# A nanobody against a cupin barrel protein

Target, a Cupin 2 conserved barrel domain protein: MTDTDQLATRTERRRLDDLEETPHAHVFDGEPRTVRLELAAGEGVPAHRHPERTIVCHVLKGTLEIRLGDEEYVLEAGELLKFDGRQEIAPEARTDATALLVLAPRADD

Starting nanobody: QVQLQESGGGLVQAGGSLRLSCAASGSTVSVSSITWYRQAPGKQREWVATMWPGGTKKYASSVEGRFTLSRDNAKNTVYLQMNSLKPEDTAVYYCNLWEPLDEYWGQGTQVTVSS

The two are predicted to dock like this:
């Protein structure tokens, strides 16, 4: 074991379809925080914030509406949205929807 | 600082019931996602159930119909009512608070189900 081996974190691999946890599934341990979000049509998450995070949302299946403060974004499968966690965030599925969320520590401007 | 304290574990006969509590300080359970996980010796940690801020409740297939989440906002506490317990439910149960700010874990409470 070398000094560089002790510094590297373990490589992790996951298949999203194998995760049972819902509506939020932890895909990996630790940072970067990676979550599979599954919502049935009409389900949503109440308005909330992640003030220390920048979020990337990648819609994998279905249609997901994300309210960010006073703005609304409708995302179809294949679309990505990057947004600041300091604003109010309220996702709602228009159809059964699956999204991958990466909640990274906020980088300074 | 957010702190979580689990309680209510113990030894129980198969078919019995226990109620676990997760009391939070430094955060508000009504605006957080609270998740229960369990870990048996030699096994990976397993998701059990999640309550969202809006009250939506989701359960792992292995516990659905037997376990029930509830919340007492005045006590800032989430409960896991575990009924019809089986020996395979034996584990340390952890609560996890999914922030508004970050993710936090309790220390765990042991549940042992004898046959």
């Amino acid at each position: 074991m070398t000094d560089t081996d002790q510094l590297a974190t373990r490589t992790e691999r996951r298949r999203l379809d194998d995760l049972e946890e819902t509506p939020h599934a932890h895909v990996f341990d630790g940072e970067p925080r990676t979550v599979r979000l599954e919502l049935a049509a009409g389900e949503g998450v109440p308005a909330h914030r992640h003030p220390e995070r920048t979020i990337v949302c990648h819609v994998l299946k279905g249609t997901l509406e994300i309210r960010l403060g006073d703005e609304e974004y409708v995302l179809e499968a294949g679309e990505l949205l990057k947004f600041d966690g300091r604003q109010e965030i309220a996702p709602e599925a228009r159809t059964d929807a699956t999204a991958l969320l990466v909640l990274a520590p906020r980088a300074d401007d | 600082q957010v702190q979580l304290q689990e309680s209510g574990g113990g030894l129980v006969q198969a078919g019995g019931s226990l109620r676990l509590s997760c009391a939070a300080s430094g955060s508000t359970v009504s605006v957080s996602s609270i998740t229960w996980y369990r870990q048996a010796p030699g096994k990976q940690r397993e998701w059990v159930a999640t309550m969202w801020p809006g009250g939506t409740k989701k359960y792992a297939s292995s516990v659905e119909g037997r376990f029930t989440l509830s919340r007492d906002n005045a006590k800032n506490t989430v409960y896991l009512q575990m009924n019809s317990l089986k020996p395979e439910d034996t584990a340390v149960y952890y609560c996890n608070l999914w922030e508004p700010l970050d993710e936090y874990w309790g220390q765990g409470t042991q549940v042992t189900v004898s046959s």

The site spans the target's E20–P23 and E43–H50 loops and strand residues H24, H26, R33, V35, L101 and L103. The nanobody's framework residues Y37, W47 and S61 meet target E20–T22, its CDR2 lies against target P23 and P46, and its CDR3 reaches target H26, R33 and V35.

Numbering is sequential along each chain, with no antibody scheme applied, and every mutation is in the nanobody. All structures and binding outcomes here are computed, and none has been tested experimentally. Each candidate is built from, and compared with, the working design, the best one so far.

## CDR2 beside target T22

Problem: K58 rests against target T22. What does K58P do?

Solution: It gives a predicted gain and enters the working design. Proline touches the same threonine, so the contacts do not explain the difference, though a stiffer backbone may help.

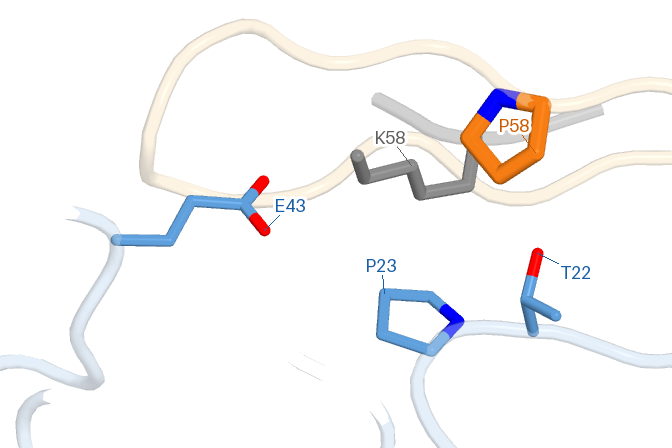
K58P near target T22, P23 and E43, with the old side chain gray, the new one orange and target residues blue. Each close-up shows one of several predicted models, with close polar atoms joined by dashes; the text goes by what most predictions agree on, which may be fewer bonds.

## CDR3 and its neighboring loops

Problem: In CDR3, P100 contacts target H24 and H48, and L101 contacts target H50, I55 and L103. How do P100A and L101Y fare together?

Solution: The candidate is predicted to bind more weakly and is dropped. Its placement is uncertain. Tyrosine's hydroxyl may suit this partly nonpolar surface poorly, but the alanine could also be responsible.

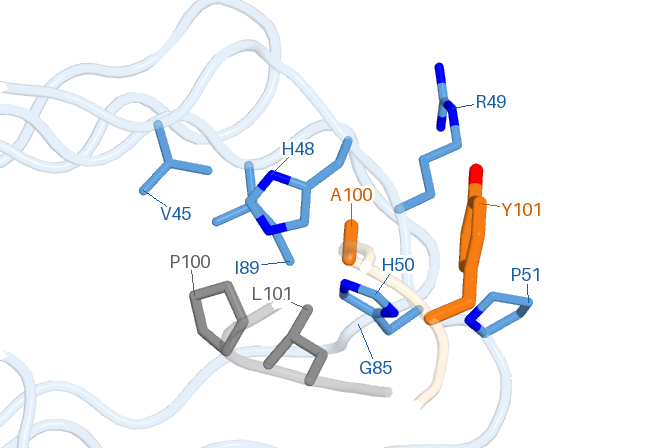
L101Y and P100A, laid onto the earlier pose, near target V45, H48 and H50.

Problem: W52 covers target P23, H24, L39, E43 and V45. W98 touches target V35 and hydrogen-bonds to H24, E99 hydrogen-bonds to target H50, and nanobody L101 meets target H50, I55 and L103. What follows from W52Y, W98N, E99K and L101D?

Solution: A large predicted loss rules them out. No reliable pose emerges. Shrinking both tryptophans and placing a charge near nonpolar residues are plausible costs that cannot be separated.

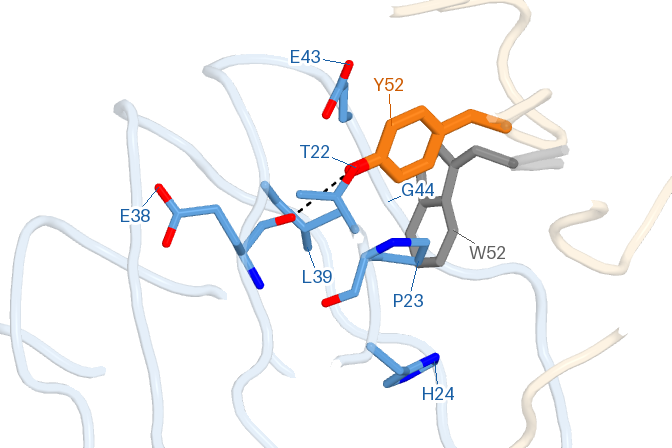
W52Y near target P23, H24, L39 and E43.

Problem: V31 grazes target P46, T56 hydrogen-bonds to target E43, and nanobody L101 meets target H50, I55 and L103. D102 hydrogen-bonds to target H50 and forms a salt bridge with R53. What about V31I, T56L, L101H and D102S?

Solution: The set is predicted to weaken binding and is not kept. In a different pose, H101 lies against target V45, P46 and H48 and makes a backbone hydrogen bond to H50. I31 and L56 make no lasting contact, and S102 only brushes target H48 and H50. The lost polar links at 56 and 102 may contribute.

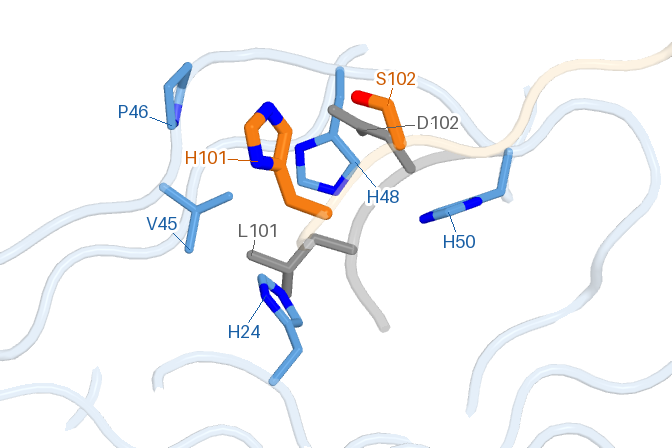
L101H and D102S, with the old binder laid onto the new pose, near target V45, P46, H48 and H50.

Problem: P100 still touches target H24 and H48, and nanobody L101 touches target H50, I55 and L103. What happens with P100G and L101F?

Solution: This pair is predicted to bind more tightly and joins the working design. F101 nestles among target V35, L37, V45, H50, L101 and L103, with backbone hydrogen bonds to R33 and H50, while G100 makes only light contact. Nanobody S33 gains a hydrogen bond to target H24, and D102 loses its salt bridge. Glycine's flexibility may let the ring settle into this largely hydrophobic pocket, though neither mutation is tested alone.

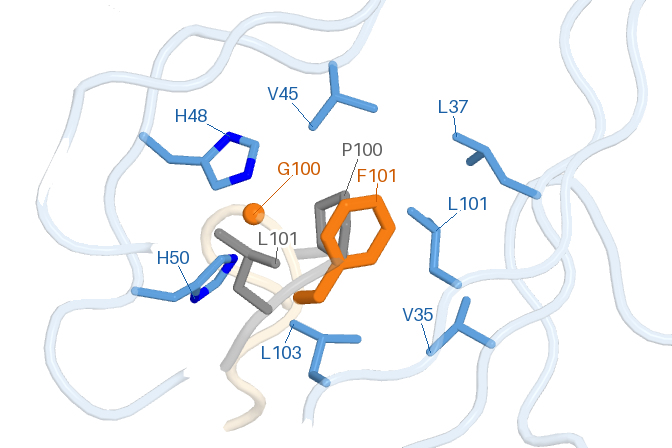
L101F and P100G near target V35, L37, V45, H50, L101 and L103.

Problem: V31 grazes target P46, W98 covers target H24, H26 and V35, F101 fills the pocket, and D102 hydrogen-bonds to target H50. How do V31E, W98Y, F101H and D102N compare?

Solution: They are predicted to be strongly deleterious and are discarded. The complex cannot be modelled with confidence. Less nonpolar surface at 98 and 101 is one possible cause.

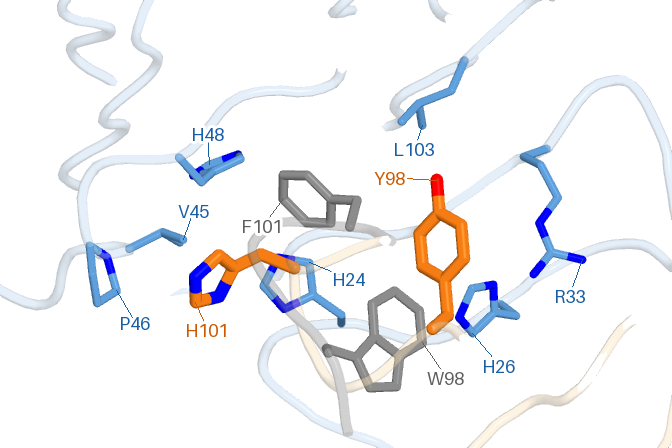
F101H and W98Y near target H24, H26, V45 and L103.

## The aromatic contacts of CDR2 and CDR3

Problem: W52 lies across target P23, H24, L39 and V45, while E99 just reaches target H50. What is the effect of W52Y with E99H?

Solution: Binding is predicted to weaken sharply, so the working design stays. The pose is unresolved, and either mutation could be the cause.

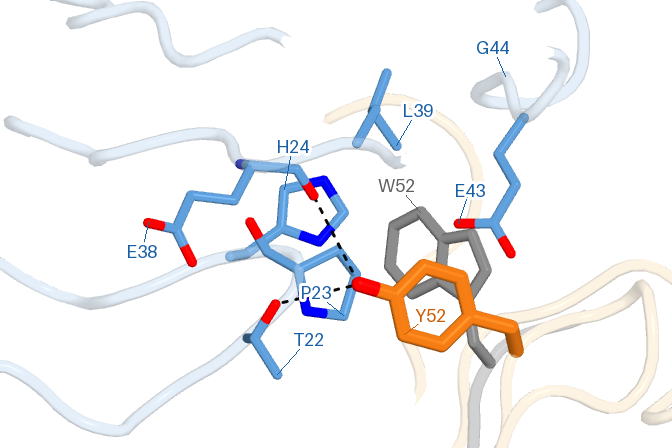
W52Y near target P23, H24 and L39.

Problem: E99 skims target H50, and F101 occupies the pocket around target V35, L37 and L103. What if E99H is paired with F101T?

Solution: This too is a large predicted loss and is set aside. With no dependable structure, one can only suggest that threonine leaves space unfilled in this background, or that histidine is unwelcome at 99.

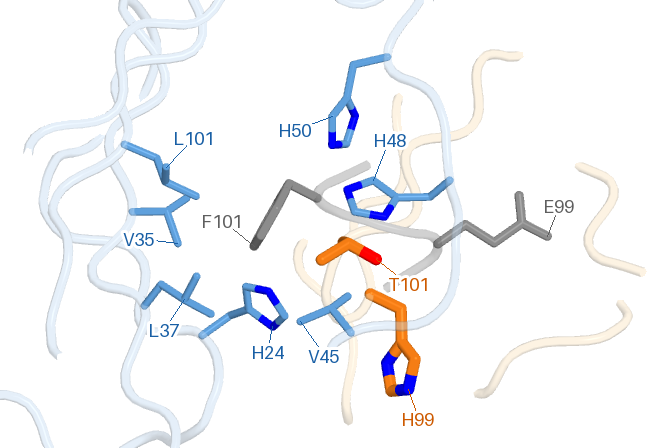
F101T and E99H near target V35, L37, V45 and H50.

Problem: W52 spans target P23, H24, L39 and V45. What does W52Y do alone?

Solution: The candidate is predicted to bind far more weakly and is rejected. It has no well-defined pose. With the present neighbors, tyrosine's smaller ring probably cannot cover the patch that tryptophan does.

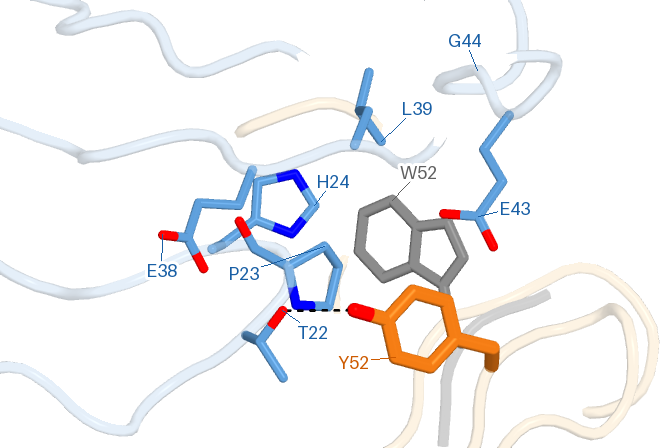
W52Y beside target P23, H24, L39 and E43.

Problem: T50 touches target P23 and hydrogen-bonds to the backbone of T22, and W98 covers target H24, H26 and V35. How do T50S and W98H perform?

Solution: A steep predicted loss keeps them out of the working design. The docking is again uncertain. Serine retains a hydroxyl, but both replacements are smaller and probably give up packing.

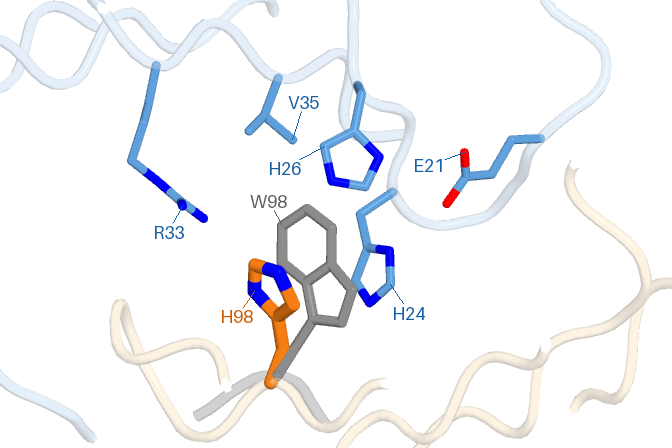
W98H, laid onto the earlier pose, near target H24, H26 and V35.

Problem: W52 covers the patch at target P23, T56 hydrogen-bonds to target E43, F101 fills the pocket, and D102 hydrogen-bonds to target H50. What comes of W52F, T56L, F101L and D102G?

Solution: The combination is predicted to weaken binding greatly and goes no further. The nanobody shifts, putting F52 against target H26 and D29. Its L101 still reaches target V35, V45 and L101, but L56 only skims target D29 and G102 has no stable partner. Losing the hydrogen bonds at 56 and 102 may help unseat it.

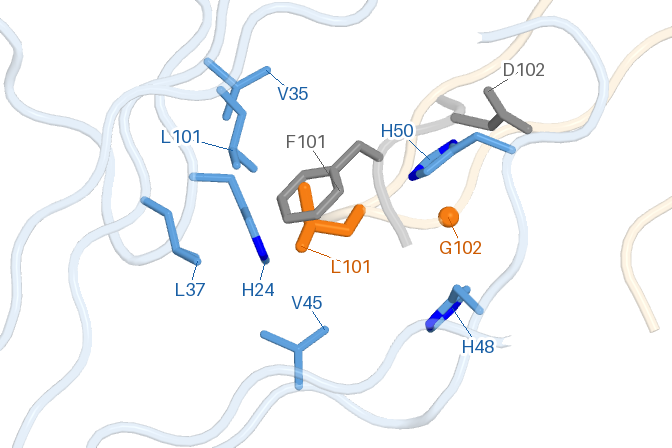
F101L and D102G near target H24, V35, V45, H50 and L101.

## The pocket and its rim

Problem: V31 grazes target P46, T50 hydrogen-bonds to target T22, G100 brushes target V45, H48 and H50, and F101 sits in the pocket. What do V31F, T50I, G100T and F101H change?

Solution: They are predicted to be neutral, and the working design stands. The pose differs: I50 meets target D29, T100 skims target H24, and F31 has no persistent contact. H101 touches target H24, V45, P46 and H48 and keeps the backbone bond to H50. The new contacts may roughly offset those lost.

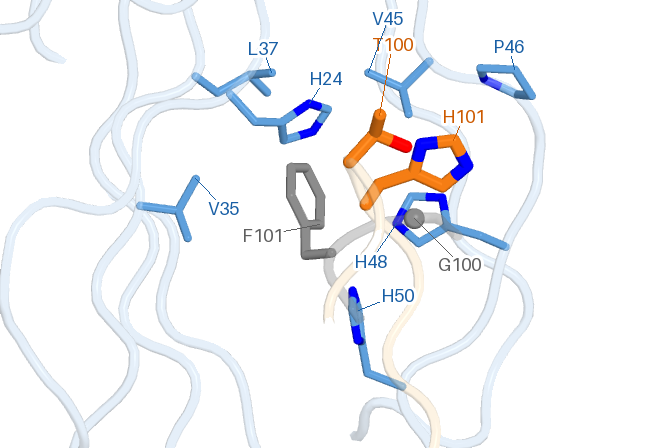
F101H and G100T near target H24, V45, P46, H48 and H50.

Problem: G100 passes lightly over target V45, H48 and H50. What is the result of G100H?

Solution: This single mutation is predicted to be highly deleterious and is dropped. No trustworthy pose remains. A bulky ring may crowd the target's loop or restrict the turn that seats F101.

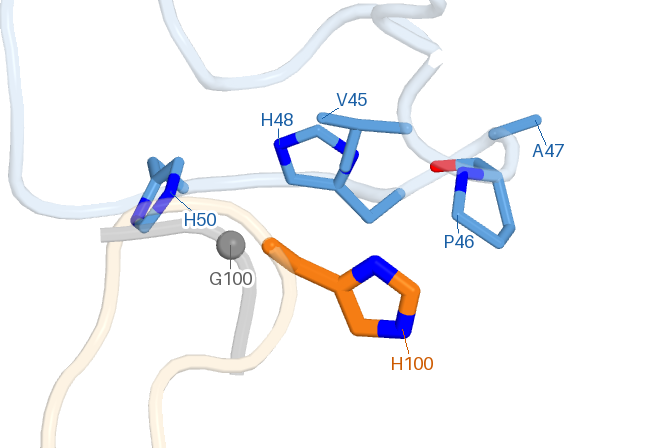
G100H near target V45, P46, H48 and H50.

Problem: E103 hydrogen-bonds to target H26 and forms a salt bridge with target R33. How does E103F compare?

Solution: It brings a predicted loss and is not adopted. Phenylalanine touches both residues but can make neither polar link, which probably matters. New salt bridges from nanobody D102 to target R33 and from nanobody R45 to target D29 apparently do not compensate, and T56, F101 and D102 also lose hydrogen bonds.

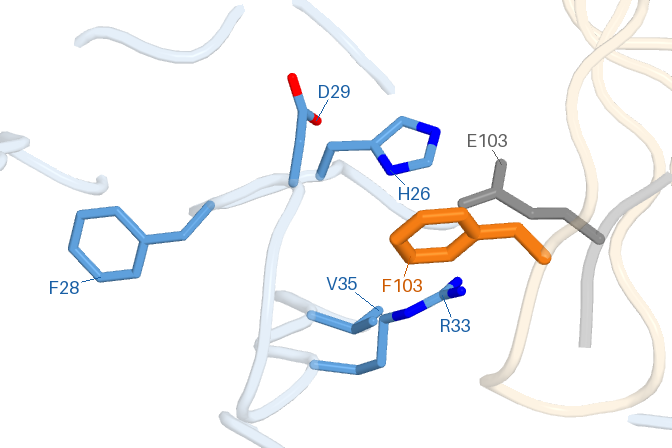
E103F near target H26, D29 and R33.

## CDR1 and CDR2 around target P23

Problem: V31 lightly touches target P46, and W52 covers target P23, H24, L39 and V45. What happens when V31T accompanies W52Y?

Solution: The pair is predicted to bind much more weakly and is discarded. Its pose is undetermined, as with W52Y alone, so threonine at 31 seems to offer no rescue.

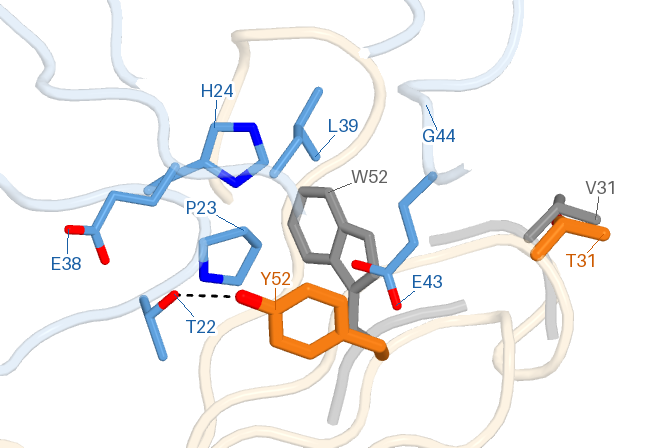
W52Y and V31T, shown with target P23, H24, L39 and E43.

Problem: S33 hydrogen-bonds to target H24, W52 covers target P23, H24, L39 and V45, P58 touches target T22 and P23, and F101 fills the pocket. What do S33F, W52Y, P58K and F101T do together?

Solution: They are predicted to strengthen binding and become the working design. F33 now covers target P23, H24 and V45, Y52 lies against target P23 and E43, and K58 touches target T22. T101 keeps the backbone bonds to target R33 and H50, touches V35 and L103, and adds a hydrogen bond to H50. G100 gains a backbone bond to target H24, while T56 loses its bond to target E43.

F33 plausibly takes over much of the tryptophan's role, which would explain why tyrosine is now tolerated at 52. No candidate isolates that effect.

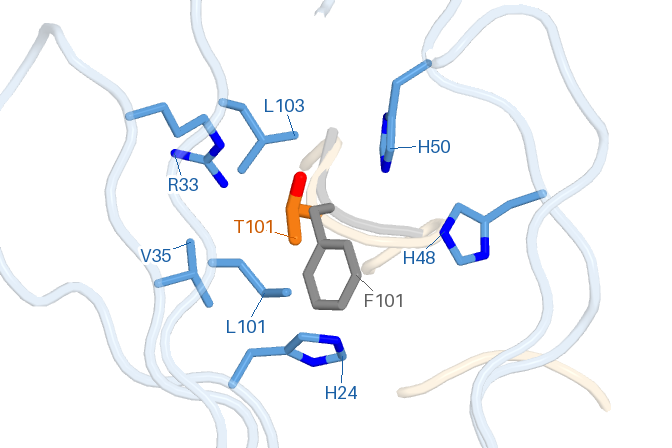
F101T near target R33, V35, H50 and L103.

## The whole interface

This last candidate is the best overall. It carries S33F, W52Y, P100G and L101T, with lysine restored at 58. Its interface is modelled with confidence, and it is predicted to bind far more tightly than the starting nanobody.

Final nanobody: QVQLQESGGGLVQAGGSLRLSCAASGSTVSVSFITWYRQAPGKQREWVATMYPGGTKKYASSVEGRFTLSRDNAKNTVYLQMNSLKPEDTAVYYCNLWEGTDEYWGQGTQVTVSS

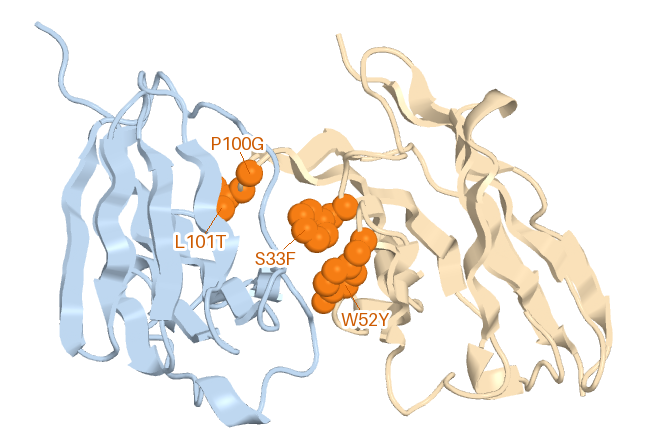
The final complex, with the target pale blue, the nanobody pale orange and side chains that differ from the start as orange spheres.

## What the target wants

The predictions favor aromatic cover over target P23, H24 and V45, from either W52 or F33 alongside Y52. They also favor keeping W98 against target H24 and H26, although its replacements all came with other mutations. In the final model, nanobody Y37, W47, T50 and S61 hold the target's E20–P23 loop through packing and hydrogen bonds.

In CDR3, the favored pattern is glycine at 100 followed by a residue whose backbone hydrogen-bonds to target R33 and H50. Position 101 can be a pocket-filling phenylalanine or, in the final combination, a threonine that adds a polar link. Acidic side chains suit the next positions, with D102 facing target H50 and E103 facing target H26 and R33.

The predictions argue against histidine at 100, phenylalanine in place of E103, and shrinking W52 without supplying aromatic surface nearby. Mutations are best judged in context, since W52Y and F101T each appear in large predicted losses as well as in the best design.